Editing a nanobody against a Streptomyces LysR family regulator

The target was a LysR family transcriptional regulator from Streptomyces, possibly a single domain of it: MRDGRADVSVVRLPVDQEGLEVRPLFQEPRVVMVPAEHRLAGRSSVTVTDLAGEHLLQDPDAVPEWRDVAVELRGRRRPDVPVVHQVEEKRELVAAKAGVCVLPLSTATVYTRPDVVALPVEGIGPNEVALAWTASRRSPSSTASRRPRQRL

The starting nanobody, numbered sequentially rather than by an antibody scheme, was: QVQLQESGGGLVQAGGSLRLSCAASEHSPSINVVGWFRQAPGKEREFVAAIVLNINLPYYADSVKGRFTISRDNAKRTQYLQMSSLKPEDTAVYYCAAGSLYSIFSPFGRPDYWGQGTQVTVSS

The predicted pose of the binder on its target:
Amino acid sequence: MRDGRADVSVVRLPVDQEGLEVRPLFQEPRVVMVPAEHRLAGRSSVTVTDLAGEHLLQDPDAVPEWRDVAVELRGRRRPDVPVVHQVEEKRELVAAKAGVCVLPLSTATVYTRPDVVALPVEGIGPNEVALAWTASRRSPSSTASRRPRQRL
Amino acid sequence: QVQLQESGGGLVQAGGSLRLSCAASEHSPSINVVGWFRQAPGKEREFVAAIVLNINLPYYADSVKGRFTISRDNAKRTQYLQMSSLKPEDTAVYYCAAGSLYSIFSPFGRPDYWGQGTQVTVSS
């Protein structure tokens, strides 16, 4: 057996689990960030359908439940809109009323600003995080508690 | 040390209402989320509701959405659970809880602080 290493990665679920061992670590709710004066801002929560007419400031495939109902994606055309990756930039664009974004609850609590509010969203999956590593043939005593990735 | 004290439990008829209160003895910078769990006889303790303090954002278990409302009075260090349209299935010991986002929301975490519990009994 040449390779005794176990490369452990932190992944967001779901993943293609073929050939992988997967151990869940945690999950948390996701929220939508909207401008404070947005028509939805006074609600205790919103549904994914309530967001169908909004512009999402992230890859639509990151929120497939919204993608499936989004008005701007009707007719199978996709806007050629740059993907915004940085949370701070997303928050600035929400404050500027350029759209809305969906973030993990933990991310939303790190930065607060009076012109942006967070709302719970019904109908979207949580942020789920897991450990994943390549499955290998091992004795019955092998465990998922192996140390972080080692080389050689 | 932070102590949590529940009040407001009791016996109520189905369809009725009850309001639980929970007061903290002191502030703690480690408390970011406050909320409620419950445990029915023979069952595991389950999440009911929580509120994220710095953004005033409430969360509810699916089984209580639309019937229960959590609120917070930061000046009194007190959270409230307004329970309406109560069902016999809501019968449980209700526990006040406080902690971090991880400790309250992750199934792998545990709240840092618990109250002693207050019994809620809903008769048919």

All structures and effects on binding described here were computed, not measured.

The first step was S106T in the binder's CDR3, where Ser106 lay against the target's Phe26. The edit was expected to improve binding greatly. Thr106 kept that contact and added a hydrogen bond to the backbone of target Gln27. Binder Tyr102 also gained packing and a hydrogen bond with target Glu28, although binder Phe108 let go of target Pro24 and Leu25. Threonine's branched side chain may have steadied the loop against this strand. The variant became the parent sequence, the best design so far and the base for further edits.

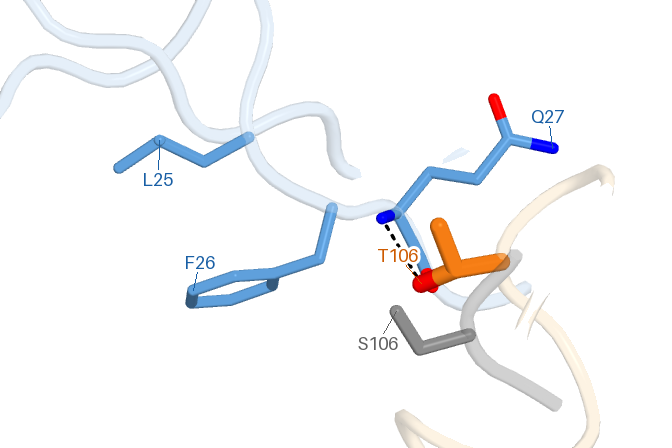
S106T beside target Leu25, Phe26 and Gln27, with the old side chain in gray, the new one in orange and target residues in blue. Throughout, dashed lines are the polar contacts of just the one model drawn; some don't hold up in repeat predictions, and the text doesn't count them.

The second step combined L57R, L101I and P107G. In CDR2, Leu57 touched target Ala118 and Pro120; in CDR3, Leu101 touched target Glu28, Leu105 and Ser106, and Pro107 touched target Gln27. The combination was likely a large setback for binding. No reliable pose emerged, so there were no new contacts to read. A charge on a nonpolar patch, altered branching or a floppier loop could each have been responsible.

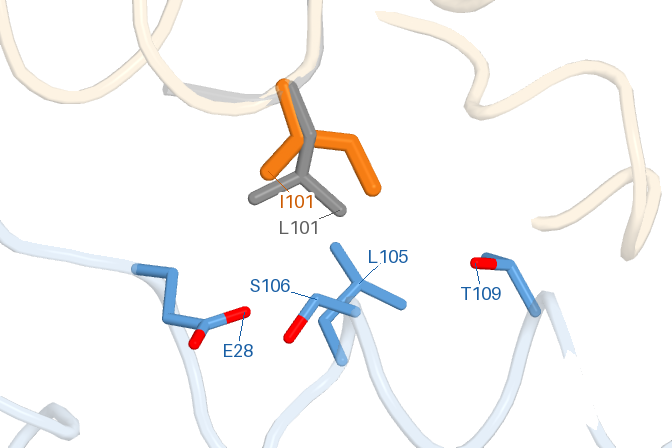
L101I near target Glu28, Leu105, Ser106 and Thr109.

Next came N54V, Y102H and F105Y. The binder's Asn54 hydrogen-bonded to the backbone of target Thr109, its Tyr102 met target Phe26 and Glu28, and its Phe105 rested on target Pro29 and Leu105. Benchmarked against the parent sequence, the variant ranked far lower for predicted binding. It could not be placed with confidence. Both aromatic replacements were more polar, which may have suited these surfaces poorly, but no edit could be singled out.

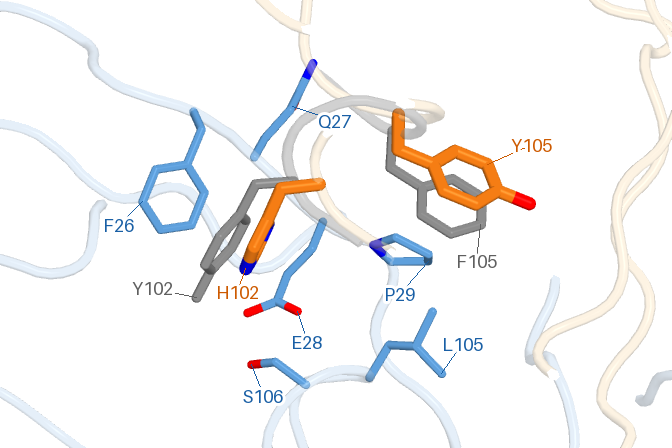
Y102H and F105Y near target Phe26, Gln27, Glu28, Pro29, Leu105 and Ser106.

The fourth step made N54S, P58T and T106G. Asn54 and Thr106 held their hydrogen bonds to the target backbone, while Pro58 only grazed target Pro120. With these edits, the modelled complex seemed more loosely bound. Ser54, Thr58 and Gly106 merely brushed the target. Both backbone bonds were gone, as were position 106's packing on target Phe26 and binder Tyr102's bond to target Glu28. Any of these losses might have contributed.

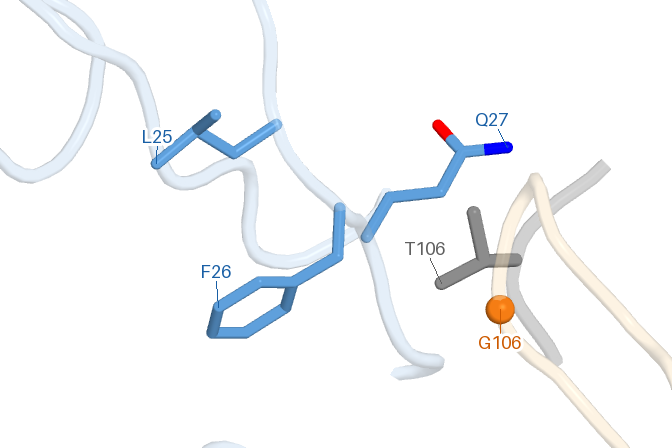
T106G beside target Leu25, Phe26 and Gln27.

The fifth step tried N54S alone, replacing the CDR2 residue bonded to target Thr109. Predicted affinity was about unchanged, and the parent sequence was kept. Ser54 scarcely reached Thr109, so that hydrogen bond appeared dispensable. This pointed to T106G or P58T in the previous step, with T106G the likelier cause because it removed a side chain that made contact.

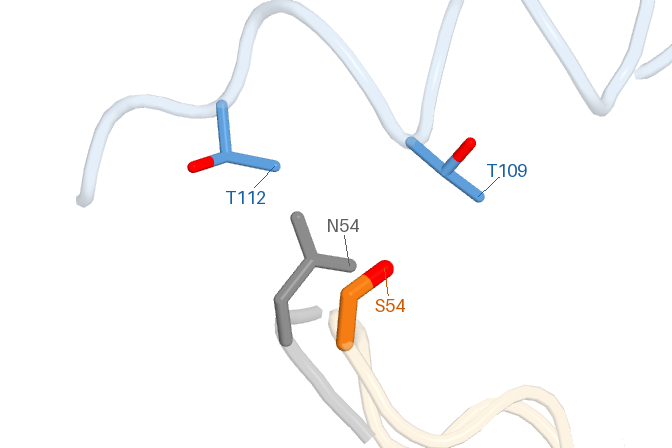
N54S near target Thr109 and Thr112.

V33A followed, shortening a CDR1 residue that had no steady contact with the target. It was expected to weaken binding severely. The model found no convincing pose, and contacts did not explain why. Val33 may have supported the binding loops from within the nanobody.

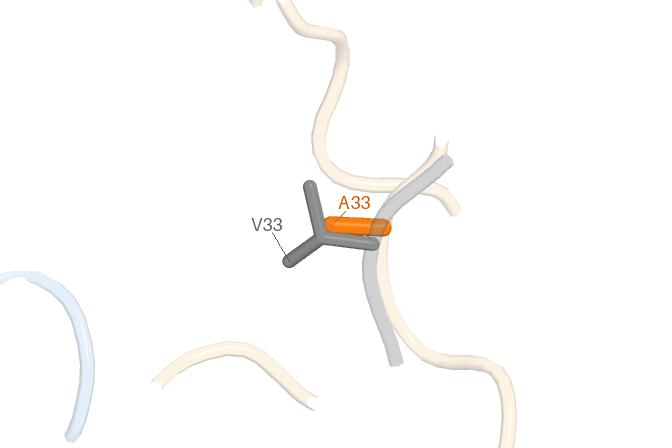
V33A, with no target residue close enough to be drawn.

The seventh step, F105L, replaced the binder ring that sat on target Pro29 and Leu105. It was likely a major setback for binding, and the complex lost its well-defined arrangement. Leucine is also hydrophobic, so the site probably needed phenylalanine's size or flat face as well.

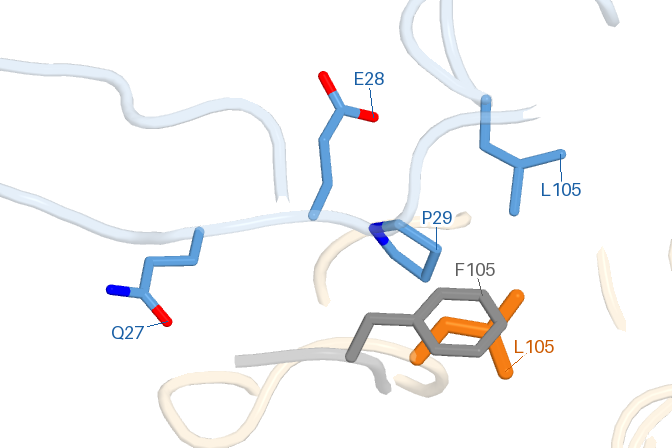
F105L near target Gln27, Glu28, Pro29 and Leu105.

F105W then put a larger ring in place of the same phenylalanine over target Pro29 and Leu105. Against the parent sequence, it ranked far lower for predicted binding, again without a trustworthy pose. Since a smaller aliphatic and a larger aromatic side chain both fared badly, the site seemed to select for a particular shape.

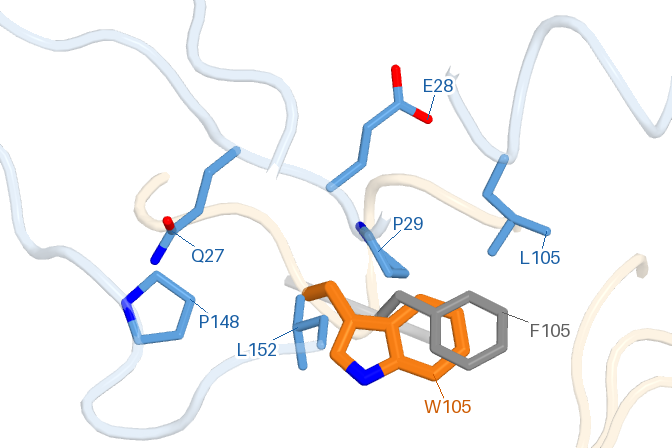
F105W with target Gln27, Glu28, Pro29, Leu105, Pro148 and Leu152.

The ninth step joined I55V, Y102T and F105K. Binder Ile55 leaned on target Thr109, while Tyr102 and Phe105 covered target Phe26, Glu28, Pro29 and Leu105. The computed complex seemed much more loosely bound, and its geometry was uncertain. Putting a charged lysine at the sensitive position 105 was a plausible cause, though shrinking the other two residues could also have cost packing.

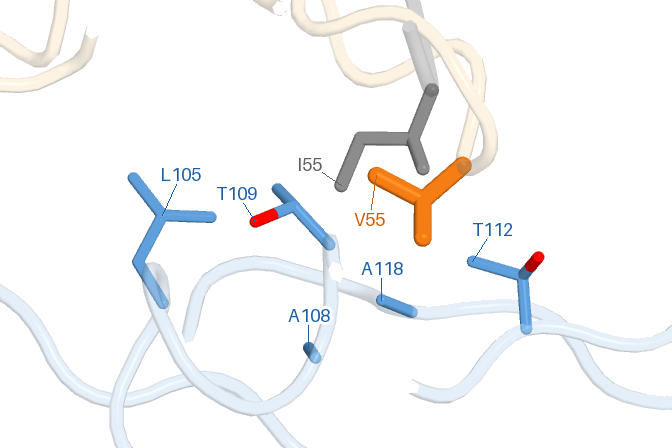
I55V near target Leu105, Ala108, Thr109, Thr112 and Ala118.

The tenth step made N54S, F108H and G109L. Asn54 was bonded to target Thr109, whereas Phe108 and Gly109 in CDR3 had no lasting target contacts. Predicted affinity improved, and all three edits entered the parent sequence. His108 hydrogen-bonded to the backbone of target Leu25, and Leu109 lightly touched target Leu25 and Phe26. Ser54 gave up the Thr109 bond, and binder Tyr102 lost its bond to target Glu28. As N54S alone had been neutral, the gain probably came from the CDR3 pair engaging more of the strand.

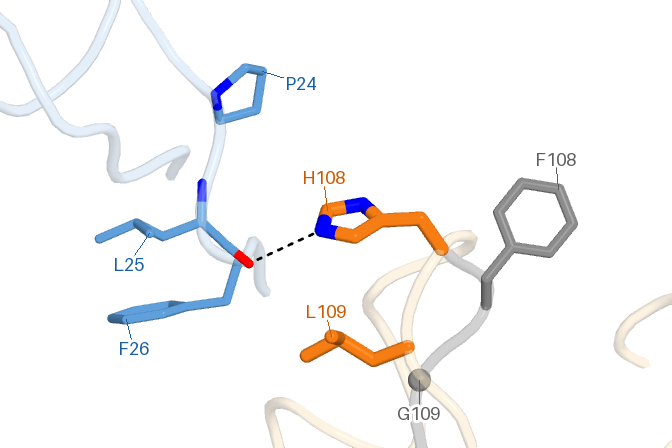
F108H and G109L beside target Pro24, Leu25 and Phe26.

V52L and F105G came next. Val52 in CDR2 packed against target Leu105, and binder Phe105 now had a backbone hydrogen bond to target Gln27 besides its contacts with Pro29 and Leu105. The pair was expected to weaken binding sharply, and no dependable pose was found. Removing the ring could have sufficed, given the earlier single edits, so the effect of V52L remained unknown.

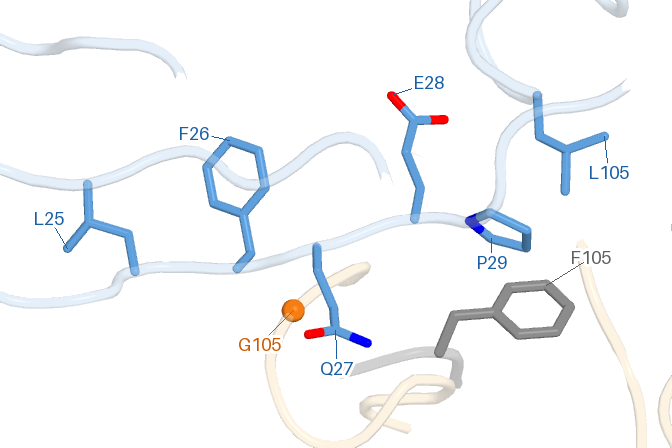
F105G near target Leu25, Phe26, Gln27, Glu28, Pro29 and Leu105.

The twelfth step introduced S54P, Y102H and F105Y. Ser54 hardly touched target Thr109, Tyr102 lay on target Phe26 and Glu28, and Phe105 kept its hold on target Gln27, Pro29 and Leu105. This was likely a large setback for binding, with the placement left unresolved. The same two aromatic edits had now fared badly alongside different residues at position 54, which cast suspicion on the pair without separating them.

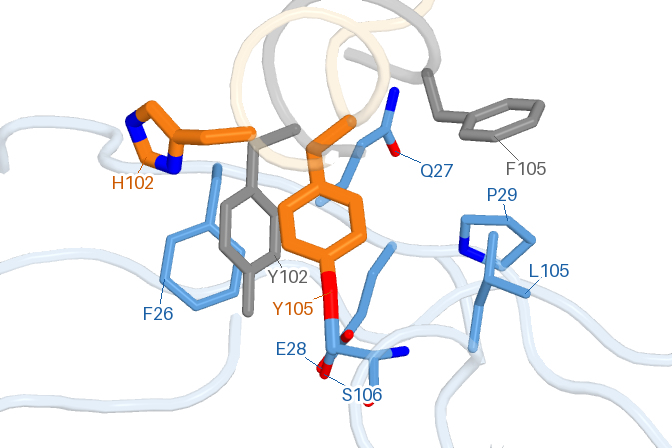
F105Y and Y102H with target Phe26, Gln27, Glu28, Pro29, Leu105 and Ser106.

Then came S54A, Y59P and Y102F. Ser54 skimmed target Thr109, Tyr59 in CDR2 spanned target Pro29, Leu105 and Pro120, and Tyr102 met target Phe26 and Glu28. Compared with the parent sequence, the variant ranked far lower for predicted binding and had no clear pose. Y59P was the most drastic edit, since proline removes both the ring and a backbone hydrogen-bond donor, but the loss of Tyr102's hydroxyl could not be excluded.

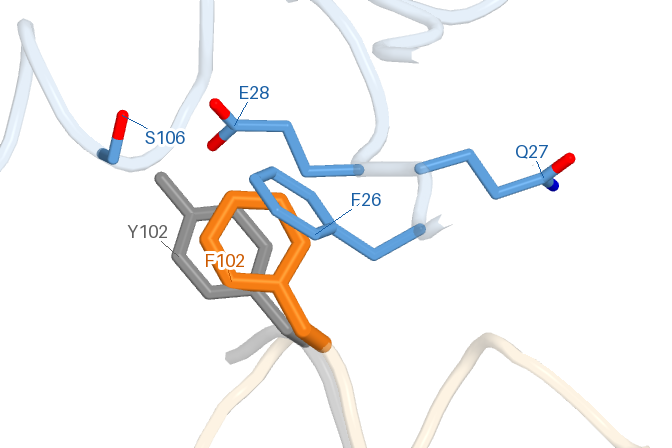
Y102F near target Phe26, Gln27, Glu28 and Ser106.

The fourteenth step paired H108F with R110G. His108 was bonded to the backbone of target Leu25, and Arg110 made no steady target contact. The modelled complex seemed about as tightly bound, and the parent sequence stayed. Phe108 traded the hydrogen bond for packing on target Pro24 and Leu25, while Gly110 remained uninvolved. Position 108 apparently accepted either kind of contact.

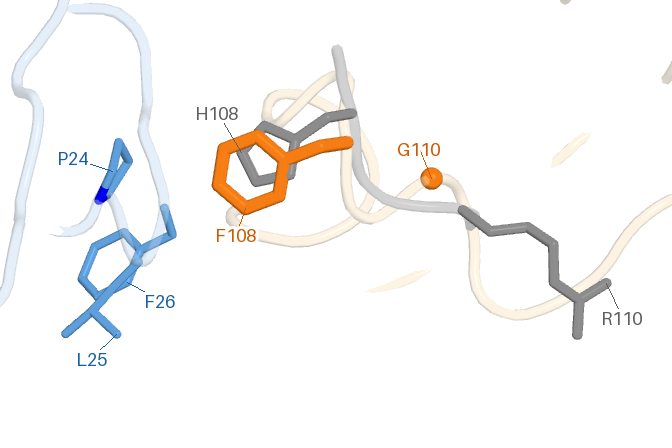
H108F and R110G near target Pro24, Leu25 and Phe26.

P58F and L101Y followed. Pro58 was at the fringe of target Pro120, and Leu101 rested on the helix at target Leu105 and Ser106. Predicted affinity improved, and both edits joined the parent sequence. Tyr101 kept the helix contacts, added target Glu28 and Thr109, and hydrogen-bonded to Thr109, whereas Phe58 still only grazed Pro120. Binder Tyr102 gained packing on target Gln27, and binder Leu109 on target Phe26. In exchange, Leu57 left target Ala118, Tyr59 left target Leu105, and His108 lost its hydrogen bond. A long ring with a polar tip plausibly suited this partly polar gap between strand and helix, although L101Y was not tested alone.

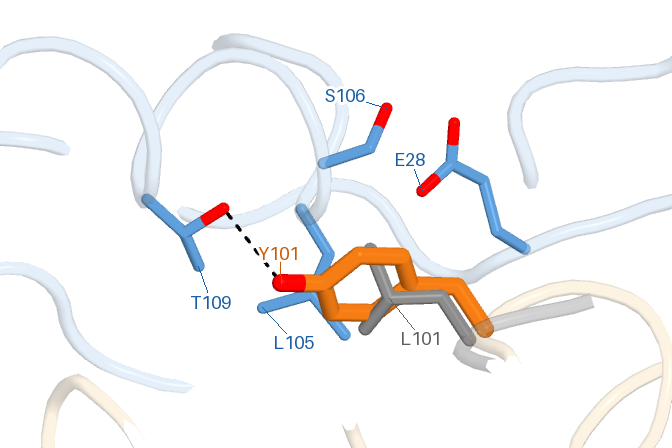
L101Y with target Glu28, Leu105, Ser106 and Thr109.

The sixteenth step made S54N, Y101L and T106N. Ser54 barely met target Thr109, Tyr101 bridged target Glu28 and the helix, and Thr106 held target Phe26 and Gln27. These edits were expected to weaken binding greatly. Asn54 regained its bond to target Thr109, and binder Tyr102 found one to target Ser106, but Leu101 touched only that serine. Asn106 stayed on Phe26 and bonded to the backbone of target Leu25 instead of Gln27. Target Gln27 also lost its contacts with binder Tyr102 and Phe105, and binder Leu109 slipped off Phe26. The new bonds apparently could not replace the hold on Gln27 and the helix.

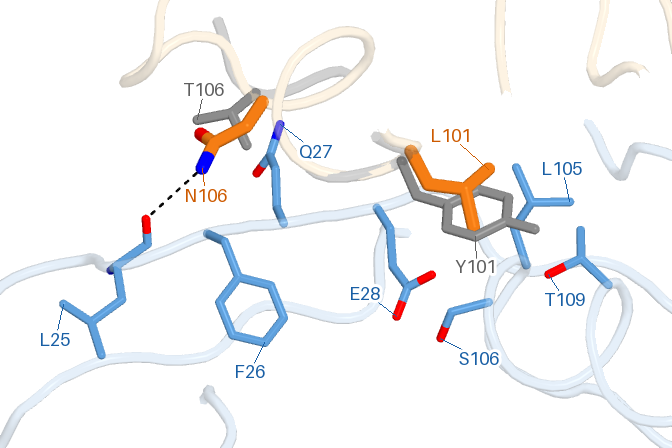
Y101L and T106N near target Leu25, Phe26, Gln27, Glu28, Leu105, Ser106 and Thr109.

The best design was therefore the one from the fifteenth step, carrying N54S, P58F, L101Y, S106T, F108H and G109L. It had a confidently modelled interface and ranked far above the start for predicted binding: QVQLQESGGGLVQAGGSLRLSCAASEHSPSINVVGWFRQAPGKEREFVAAIVLSINLFYYADSVKGRFTISRDNAKRTQYLQMSSLKPEDTAVYYCAAGSYYSIFTPHLRPDYWGQGTQVTVSS

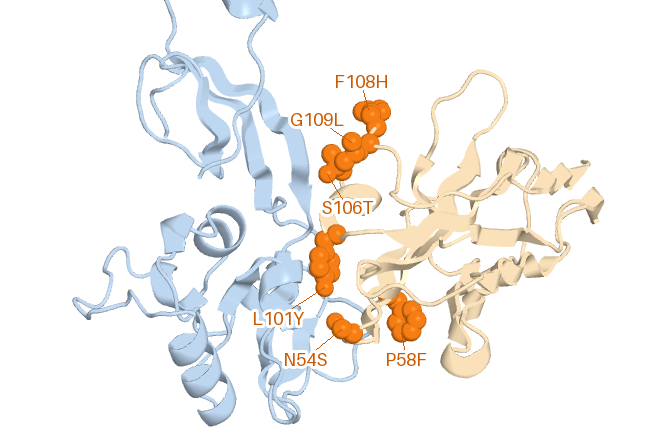
The final complex, with the target in pale blue, the binder in pale orange and side chains that differ from the start as orange spheres.

The predictions favored a binder whose CDR3 gripped both the target's Phe26 to Pro29 stretch and its helix face at Leu105, Ser106 and Thr109. The clearest preferences were threonine at binder position 106, packing on Phe26 and bonding to the Gln27 backbone, and phenylalanine at 105, fitting over Pro29 and Leu105. Tyrosines at 101 and 102 and leucine at 109 extended that grip, though they were tested only in combinations. In CDR2, the nonpolar or aromatic Val52, Ile55, Leu57 and Tyr59 covered target Leu105, Thr109, Pro120 and Pro29. Framework Lys65 formed a salt bridge with target Glu122, which also lay near the like-charged binder Asp62, though neither binder residue was varied. Positions 54, 108 and 110 appeared to allow some latitude. The predictions argued against replacing Phe105 or trimming Val33 and, less directly, against glycine or asparagine at 106, proline at 59, or giving up Tyr102.